# Fitting a helical minibinder to the protease Prp

How do you get a helix to hold on to a surface that mixes small side chains, hydrophobic patches, acidic groups and exposed backbone? Covering nonpolar atoms usually pays, but each polar group taken out of water needs a new partner. That is the problem at this site on the ribosomal processing cysteine protease Prp from Erysipelotrichaceae, which a 77-residue minibinder meets with its second and third helices. The effects on binding described here are plausible, but they and the structures are computed, not measured.

Target sequence: MIHIAVNESNHRIVDLEIKGHAGSDVYGHDLVCAVVSGIGTGLCNALDELCGVKDIVVEEGHISIHIQHPSERTELILRTGLIQLQTAMEANRKFIIIKISEV

Starting binder: SNDSSSEAIDAAIADLKRQVRDIKENGPKSKRELLDAIFEVDLLLTLTDPSDEQREELRSLMKELPELLKEYNKANQ

A model of the two together, with the target as the first chain:
Amino acid sequence: MIHIAVNESNHRIVDLEIKGHAGSDVYGHDLVCAVVSGIGTGLCNALDELCGVKDIVVEEGHISIHIQHPSERTELILRTGLIQLQTAMEANRKFIIIKISEV
Amino acid sequence: SNDSSSEAIDAAIADLKRQVRDIKENGPKSKRELLDAIFEVDLLLTLTDPSDEQREELRSLMKELPELLKEYNKANQ
């Protein structure tokens, strides 16, 4: 199960976190994990290169993005990433949960 | 064949190890270099069928690369 948590403040995304993986097996598996990882990594690269976002953590089974200074540009990029993750969820409902919260 | 797949995984691991060594000695070229390396390790673990030995090497890289990213972020504050 992949858990995606999004926190909003003043109508802008301030946190996006992707956690979890399936892998009880020693070798290969999950196209769903690969899709989510690709969207998440691409989102990190875009935020870094286009917005200079510094608070990016990437570890095995964990991507976390924090936005210190939300802007129209960060919101557009993050909202695009969220739409892509929701697209992956629609095709893989048993494996992806997205929770959006106001903070 | 299956031998071709294992050779491709070995080549990718060897390249990643060389890249990590260079990053440690000379610093990363960019944050993207570190993020893309982490992504490549993740893909090898999720989309290929590495041997137990290859998987241990990939797990070691997956421990090391996030630490290098943390160091990069700290140095570029």

Each design is made from, and compared with, the best design so far, initially the starting binder.

## M62F

M62F is expected to reduce affinity. The binder's M62, on helix 3, lies against target E60, and phenylalanine keeps that contact without finding another. A rigid ring may adapt less easily than methionine, but the contacts alone don't explain the loss. The mutation is dropped.

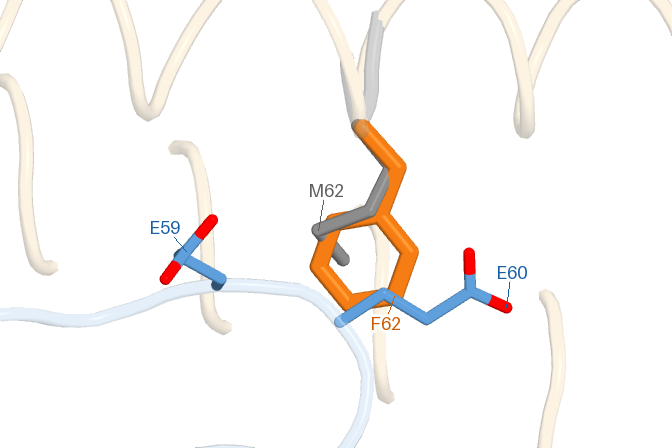
M62F beside target E59 and E60, with the old side chain in gray, the new one in orange and target residues in blue. Only one of the repeated predictions is pictured each time, with dashes for its possible hydrogen bonds; only those that persist from model to model count as bonds in the text.

## L43K

With L43K, predicted affinity falls sharply. The binder's L43, on helix 2, covers target A34, and the lysine variant cannot be placed reliably on the target. Alanine's methyl group offers nothing to compensate a buried charge, which is the likely trouble. Leucine stays.

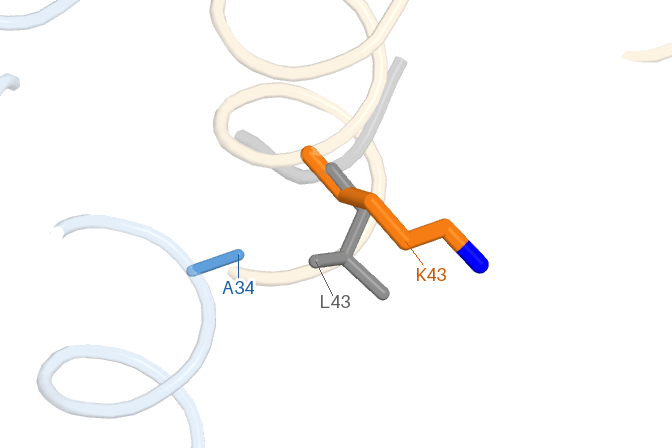
L43K next to target A34.

## F39V

F39V gives a much poorer predicted binder. The binder's F39 extends from helix 2 over target S37, G38 and T41, where glycine's lack of a side chain leaves the helix backbone accessible. With valine, no convincing complex emerges. Its short, β-branched side chain probably cannot reach that surface, and it also suits a helix less well. F39 is retained.

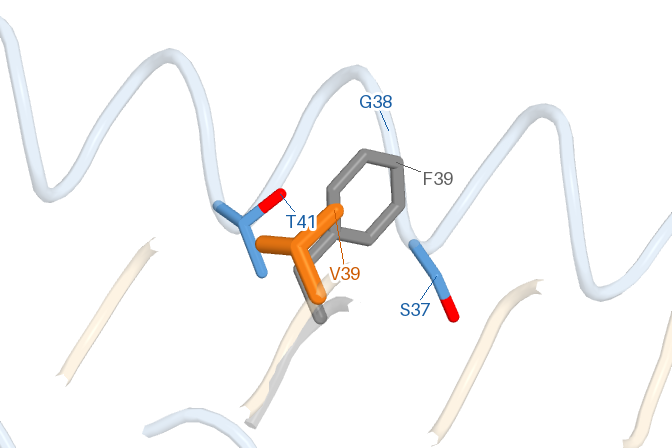
F39V against target S37, G38 and T41.

## T46V, L47H and R55Y

Together, T46V, L47H and R55Y are computed to be unfavorable. On helix 2, T46 only grazes target D30 and A34, whereas valine contacts target A22, C33 and A34 and makes backbone hydrogen bonds with H29 and D30. Next door, histidine keeps L47's contact with target L31 but loses A34. Binder position 55, on helix 3, has no lasting contact either way.

The polar histidine may cancel a gain from valine, but the effects can't be separated. None is kept.

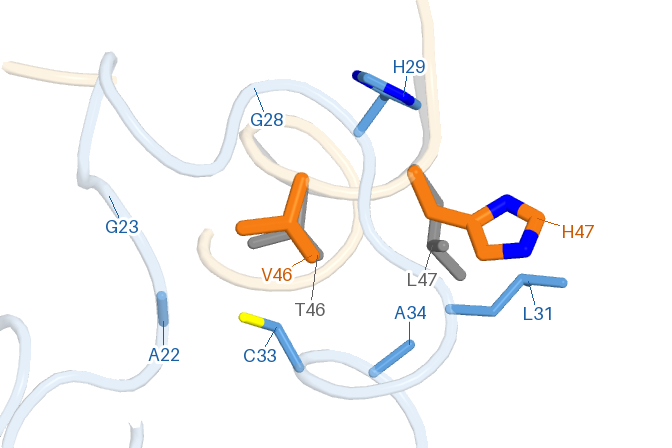
T46V and L47H near target A22, H29, L31, C33 and A34.

## L35T, D36N and M62N

The design with L35T, D36N and M62N is expected to be a weaker binder. On helix 2, L35 sits against target C44 and V58; threonine keeps V58 but exchanges C44 for a hydrogen bond to target N45. Binder N36 still bonds to target N45, and binder N62 still touches target E60. Farther off, binder N73 and N76 lose their hydrogen bonds to target I56 and K54, respectively.

Reduced hydrophobic burial is one plausible cause, and the set is discarded.

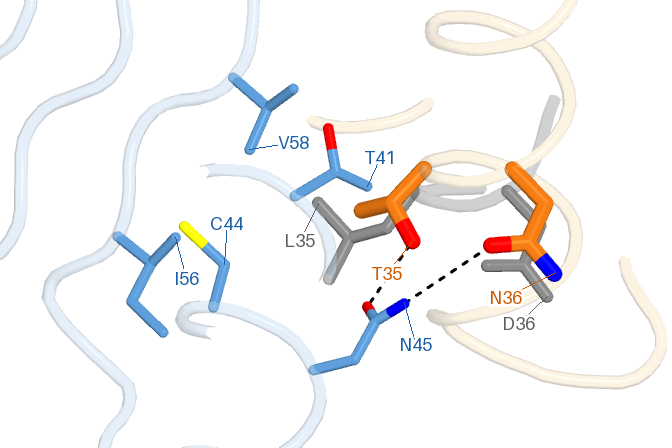
L35T and D36N with target T41, C44, N45, I56 and V58.

## F39M, L43Q and R55F

Combining F39M, L43Q and R55F is expected to reduce affinity greatly. The binder's position becomes uncertain, so new contacts can't be read. Methionine replaces the ring over target S37, G38 and T41, and glutamine puts an amide where leucine covers target A34. That echoes L43K, though any of these mutations could contribute. None carries forward.

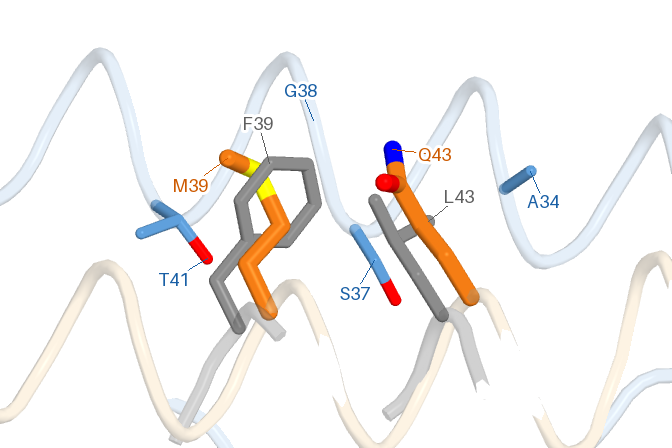
F39M and L43Q facing target A34, S37, G38 and T41.

## R32L, R55F and Q77H

Predicted affinity falls steeply with R32L, R55F and Q77H, and no dependable bound arrangement remains. The binder's R32, on helix 2, rests on target N45 and forms a salt bridge with target E49, which leucine cannot do. Binder R55 has no stable partner, and the terminal Q77 only brushes target K54. The lost charge pair is therefore the obvious suspect, though it isn't isolated. The design is set aside.

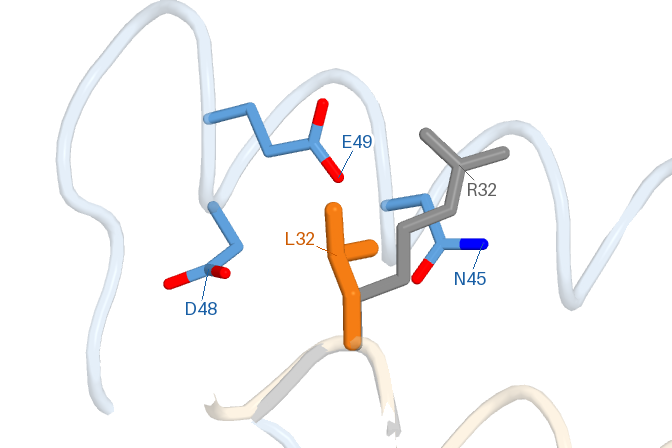
R32L near target N45, D48 and E49, with the variant laid onto the earlier design's pose.

## R55F

On its own, R55F makes a poorer predicted binder. Neither side chain holds a contact with the target, yet binder R32 loses its packing against target N45, and binder N76 loses its backbone hydrogen bond to target K54. The effect looks indirect, and its route is unclear. R55F may thus account for part of the loss in the earlier combinations containing it. Arginine stays.

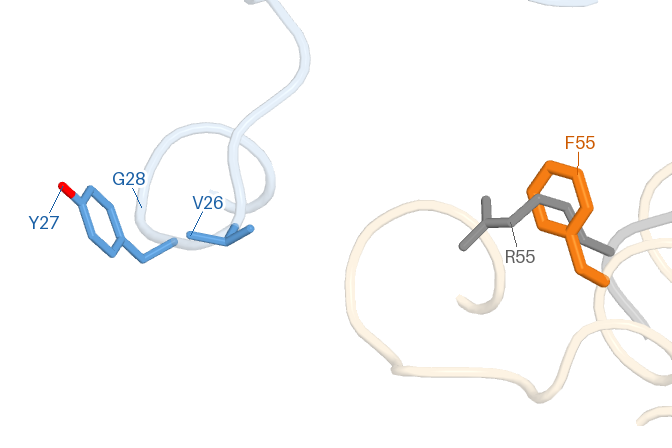
R55F with target V26, Y27 and G28.

## D49E

D49E leaves predicted affinity essentially unchanged. This binder loop residue makes no persistent target contact as either aspartate or glutamate, so adding a methylene while keeping the charge probably changes little. It isn't adopted.

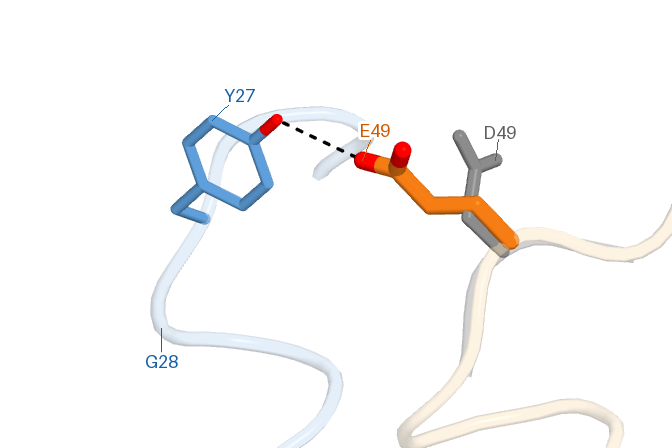
D49E with target Y27 and G28.

## L47F, D49E and N73V

The combination of L47F, D49E and N73V is computed to be strongly unfavorable, with no trustworthy placement of the binder. Phenylalanine may be too bulky where binder L47 meets target L31 and A34. On helix 3, valine cannot reproduce N73's side-chain hydrogen bond to the backbone of target I56. Since D49E alone is neutral, suspicion falls on the other two. All are dropped.

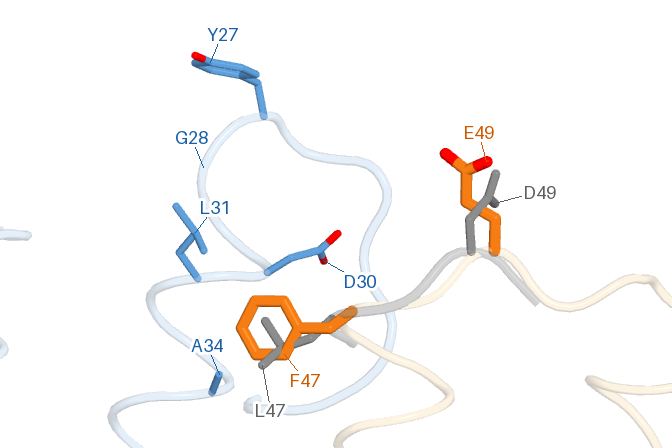
L47F and D49E with target Y27, G28, D30, L31 and A34.

## R32H, I38F and L47V

With R32H, I38F and L47V, the design is expected to be a far weaker binder, and its bound geometry is unresolved. Histidine is shorter than arginine and mostly neutral, so it is a doubtful partner for target E49. Phenylalanine could crowd target V58, which I38 touches from helix 2, while valine may fall short of target L31 and A34. Which matters most is unknown, and none is kept.

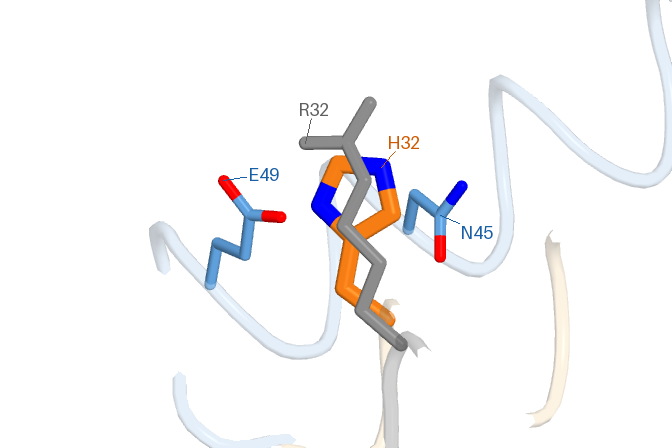
R32H beside target N45 and E49.

## D42Y, L47K and D49Y

D42Y, L47K and D49Y together are expected to reduce affinity severely. No reliable complex is available to inspect. On helix 2, a large ring replaces the aspartate that hydrogen-bonds to target S37, and lysine brings charge to the nonpolar patch at target L31 and A34. Either could be costly, and an effect from the loop tyrosine can't be excluded. The starting binder remains the best design so far.

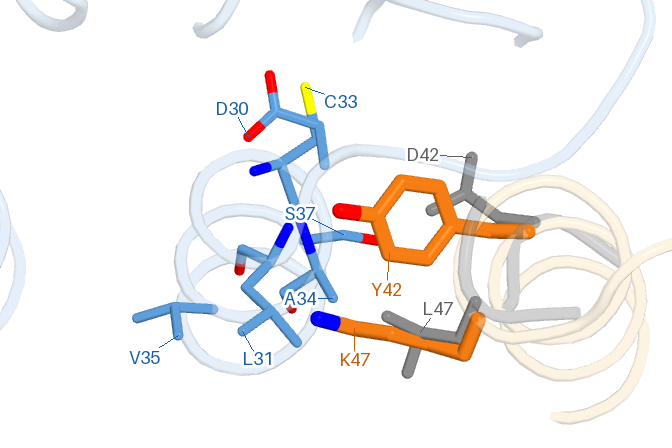
D42Y and L47K near target L31, C33, A34 and S37, with the variant laid onto the earlier design's pose.

## K31M

With K31M, predicted affinity rises substantially. The binder's K31, on helix 2, forms a salt bridge with target D48 and a hydrogen bond to the backbone of target V53. Methionine gives up both and nestles against target D48, K54 and I56. Elsewhere, binder L35 gains contact with target N45, and binder N73 adds a hydrogen bond to the backbone of target K54, while binder N76 loses its bond to that residue.

Why would giving up a salt bridge help? Lysine pays heavily to shed water, and its polar partners may not repay that cost. Methionine has similar reach, is cheaper to bury and may let the neighboring residues settle closer. K31M is carried forward in the new best design so far.

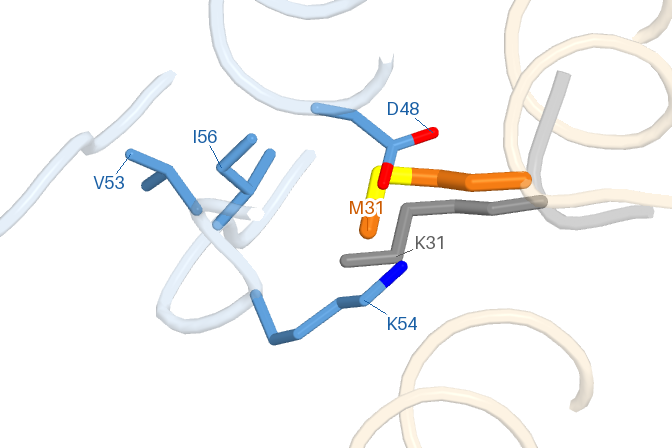
K31M among target D48, V53, K54 and I56.

## R32K, M62G and N73Q

Adding R32K, M62G and N73Q produces a much poorer predicted binder. Lysine still touches target N45 but loses the salt bridge to target E49, so keeping the charge doesn't guarantee keeping the interaction. Glycine abandons target E60 and may loosen helix 3. Glutamine preserves the hydrogen bonds to the backbone of target K54 and I56.

Binder M31 also slips off target I56, and binder P66 off target V58, suggesting a wider shift. These mutations are not retained.

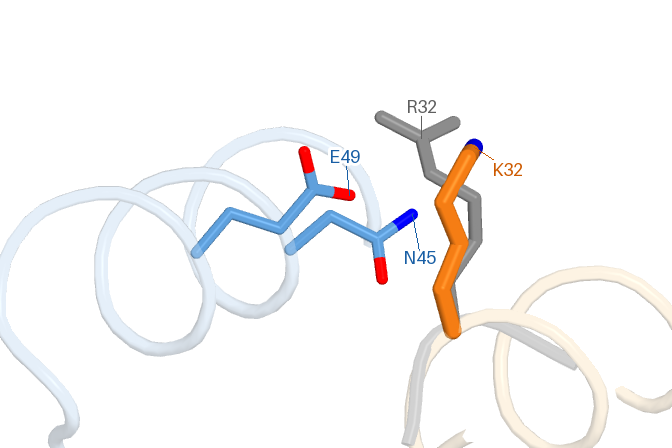
R32K alongside target N45 and E49.

## D42E, L69R and N73S

D42E, L69R and N73S are computed to be highly unfavorable as a group. Glutamate maintains the hydrogen bond to target S37. On helix 3, arginine trades L69's contact with target V58 for packing against target I56 and a hydrogen bond to its backbone. Serine, presumably too short, loses N73's bonds to the target backbone.

Binder M31 also loses target K54 and I56, and binder P66 loses target V58. Arginine's new bond apparently doesn't offset all this, and the design is discarded.

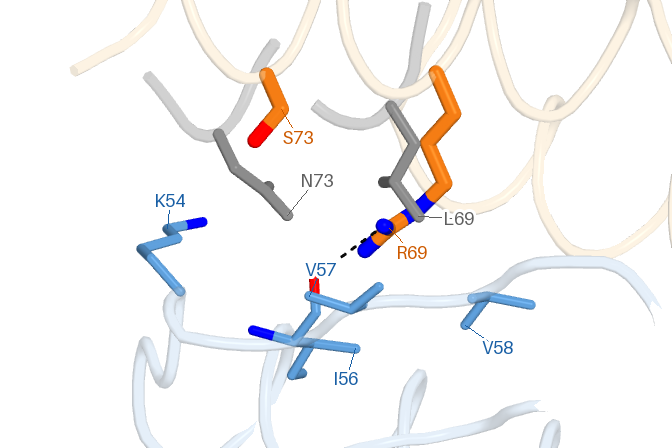
L69R and N73S along target K54, I56, V57 and V58.

## F39L

F39L is computed to be about neutral. Leucine covers target S37, G38 and T41, as phenylalanine does. Set beside F39V, this suggests that reach and shape matter more than aromaticity, although the valine design lacks K31M. F39L is not adopted from this comparison.

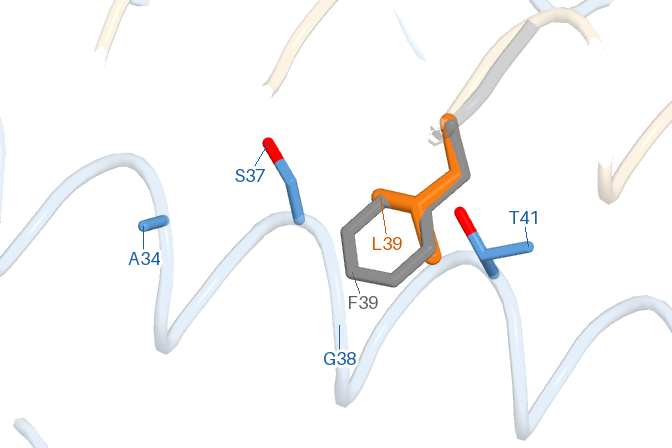
F39L over target A34, S37, G38 and T41.

## M62F with M31 in place

This time M62F leaves predicted affinity about level. Phenylalanine again takes over the contact with target E60, and binder R59 gains a salt bridge to that same glutamate. The contrast with the starting binder suggests that the cost of this mutation depends on its background. M62 stays.

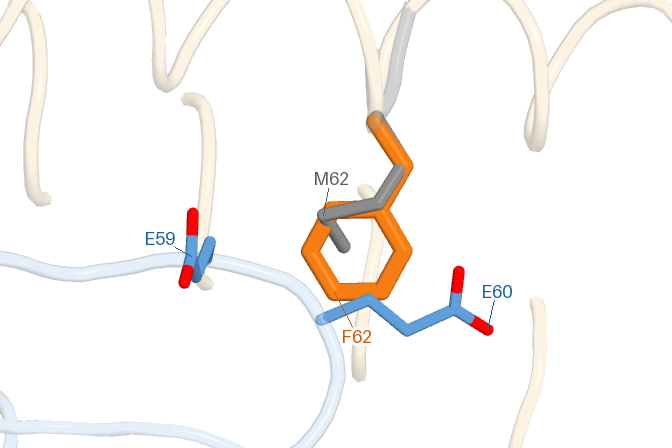
M62F next to target E59 and E60.

## F39L, T46F and P66S

Together, F39L, T46F and P66S are expected to enhance affinity. Binder L39 keeps the contacts with target S37, G38 and T41. Where binder T46 only skims target D30, phenylalanine spreads across target H21, A22 and G23 in a loop and D30, C33 and A34 in a helix. On helix 3, serine stays against target E59 and replaces proline's packing on target V58 with a hydrogen bond to its backbone. Removing proline may also relax that helix.

Elsewhere, binder D42 adds packing against target S37, binder R59 contacts target E60 and forms a salt bridge with it, and binder L47 loses target L31. Because F39L alone is neutral, T46F and P66S are the likelier contributors, but neither is isolated. All three are kept.

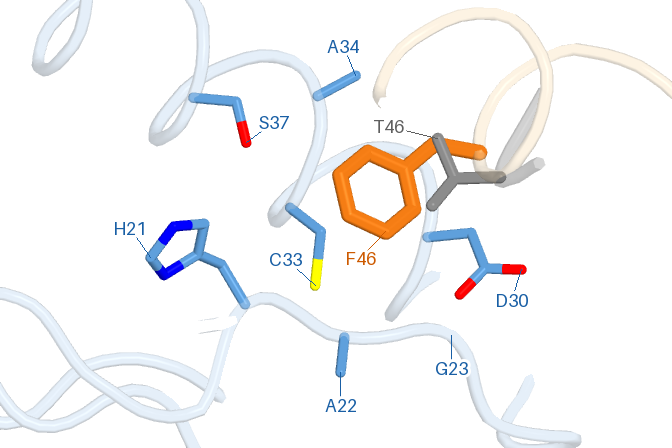
T46F among target H21, A22, G23, D30, C33 and A34.

## The final design

The best design overall carries K31M, F39L, T46F and P66S. It is expected to be a much stronger binder than the start, and its interface is modelled with confidence.

Final sequence: SNDSSSEAIDAAIADLKRQVRDIKENGPKSMRELLDAILEVDLLLFLTDPSDEQREELRSLMKELSELLKEYNKANQ

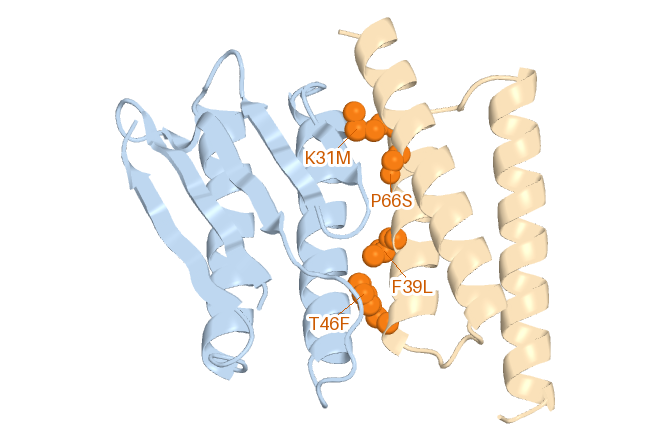
The whole final complex, with the target in pale blue, the binder in pale orange and the side chains that differ from the start as orange spheres.

## What this target wants from a binder

Along binder helix 2, the predictions favor a hydrophobic stripe. The clearest evidence is for methionine at position 31, against target D48, K54 and I56. Binder L35 and I38 cover target V58, leucine or phenylalanine at 39 lies over target G38, and binder L43 and L47 cover target A34. An aromatic ring at 46 reaches the target's H21–G23 loop, though its support comes from a combination.

Around that stripe, the favored designs have polar side chains that reach specific partners. Binder R32 pairs with target E49, D36 with target N45, and D42 with target S37. On helix 3, S66 and N73 hydrogen-bond to the target backbone on either side of L69, which rests on target V58. Binder R59 and K70 meet the acidic target E60 and E59, with binder M62 also against E60.

The predictions argue against lysine at binder position 43, valine at 39 and phenylalanine at 55, even though that last position lacks a steady contact. Less directly, from combined mutations, they discourage replacing R32 or L47, putting polar residues at 35 or 69, placing glycine at 62 or shortening N73.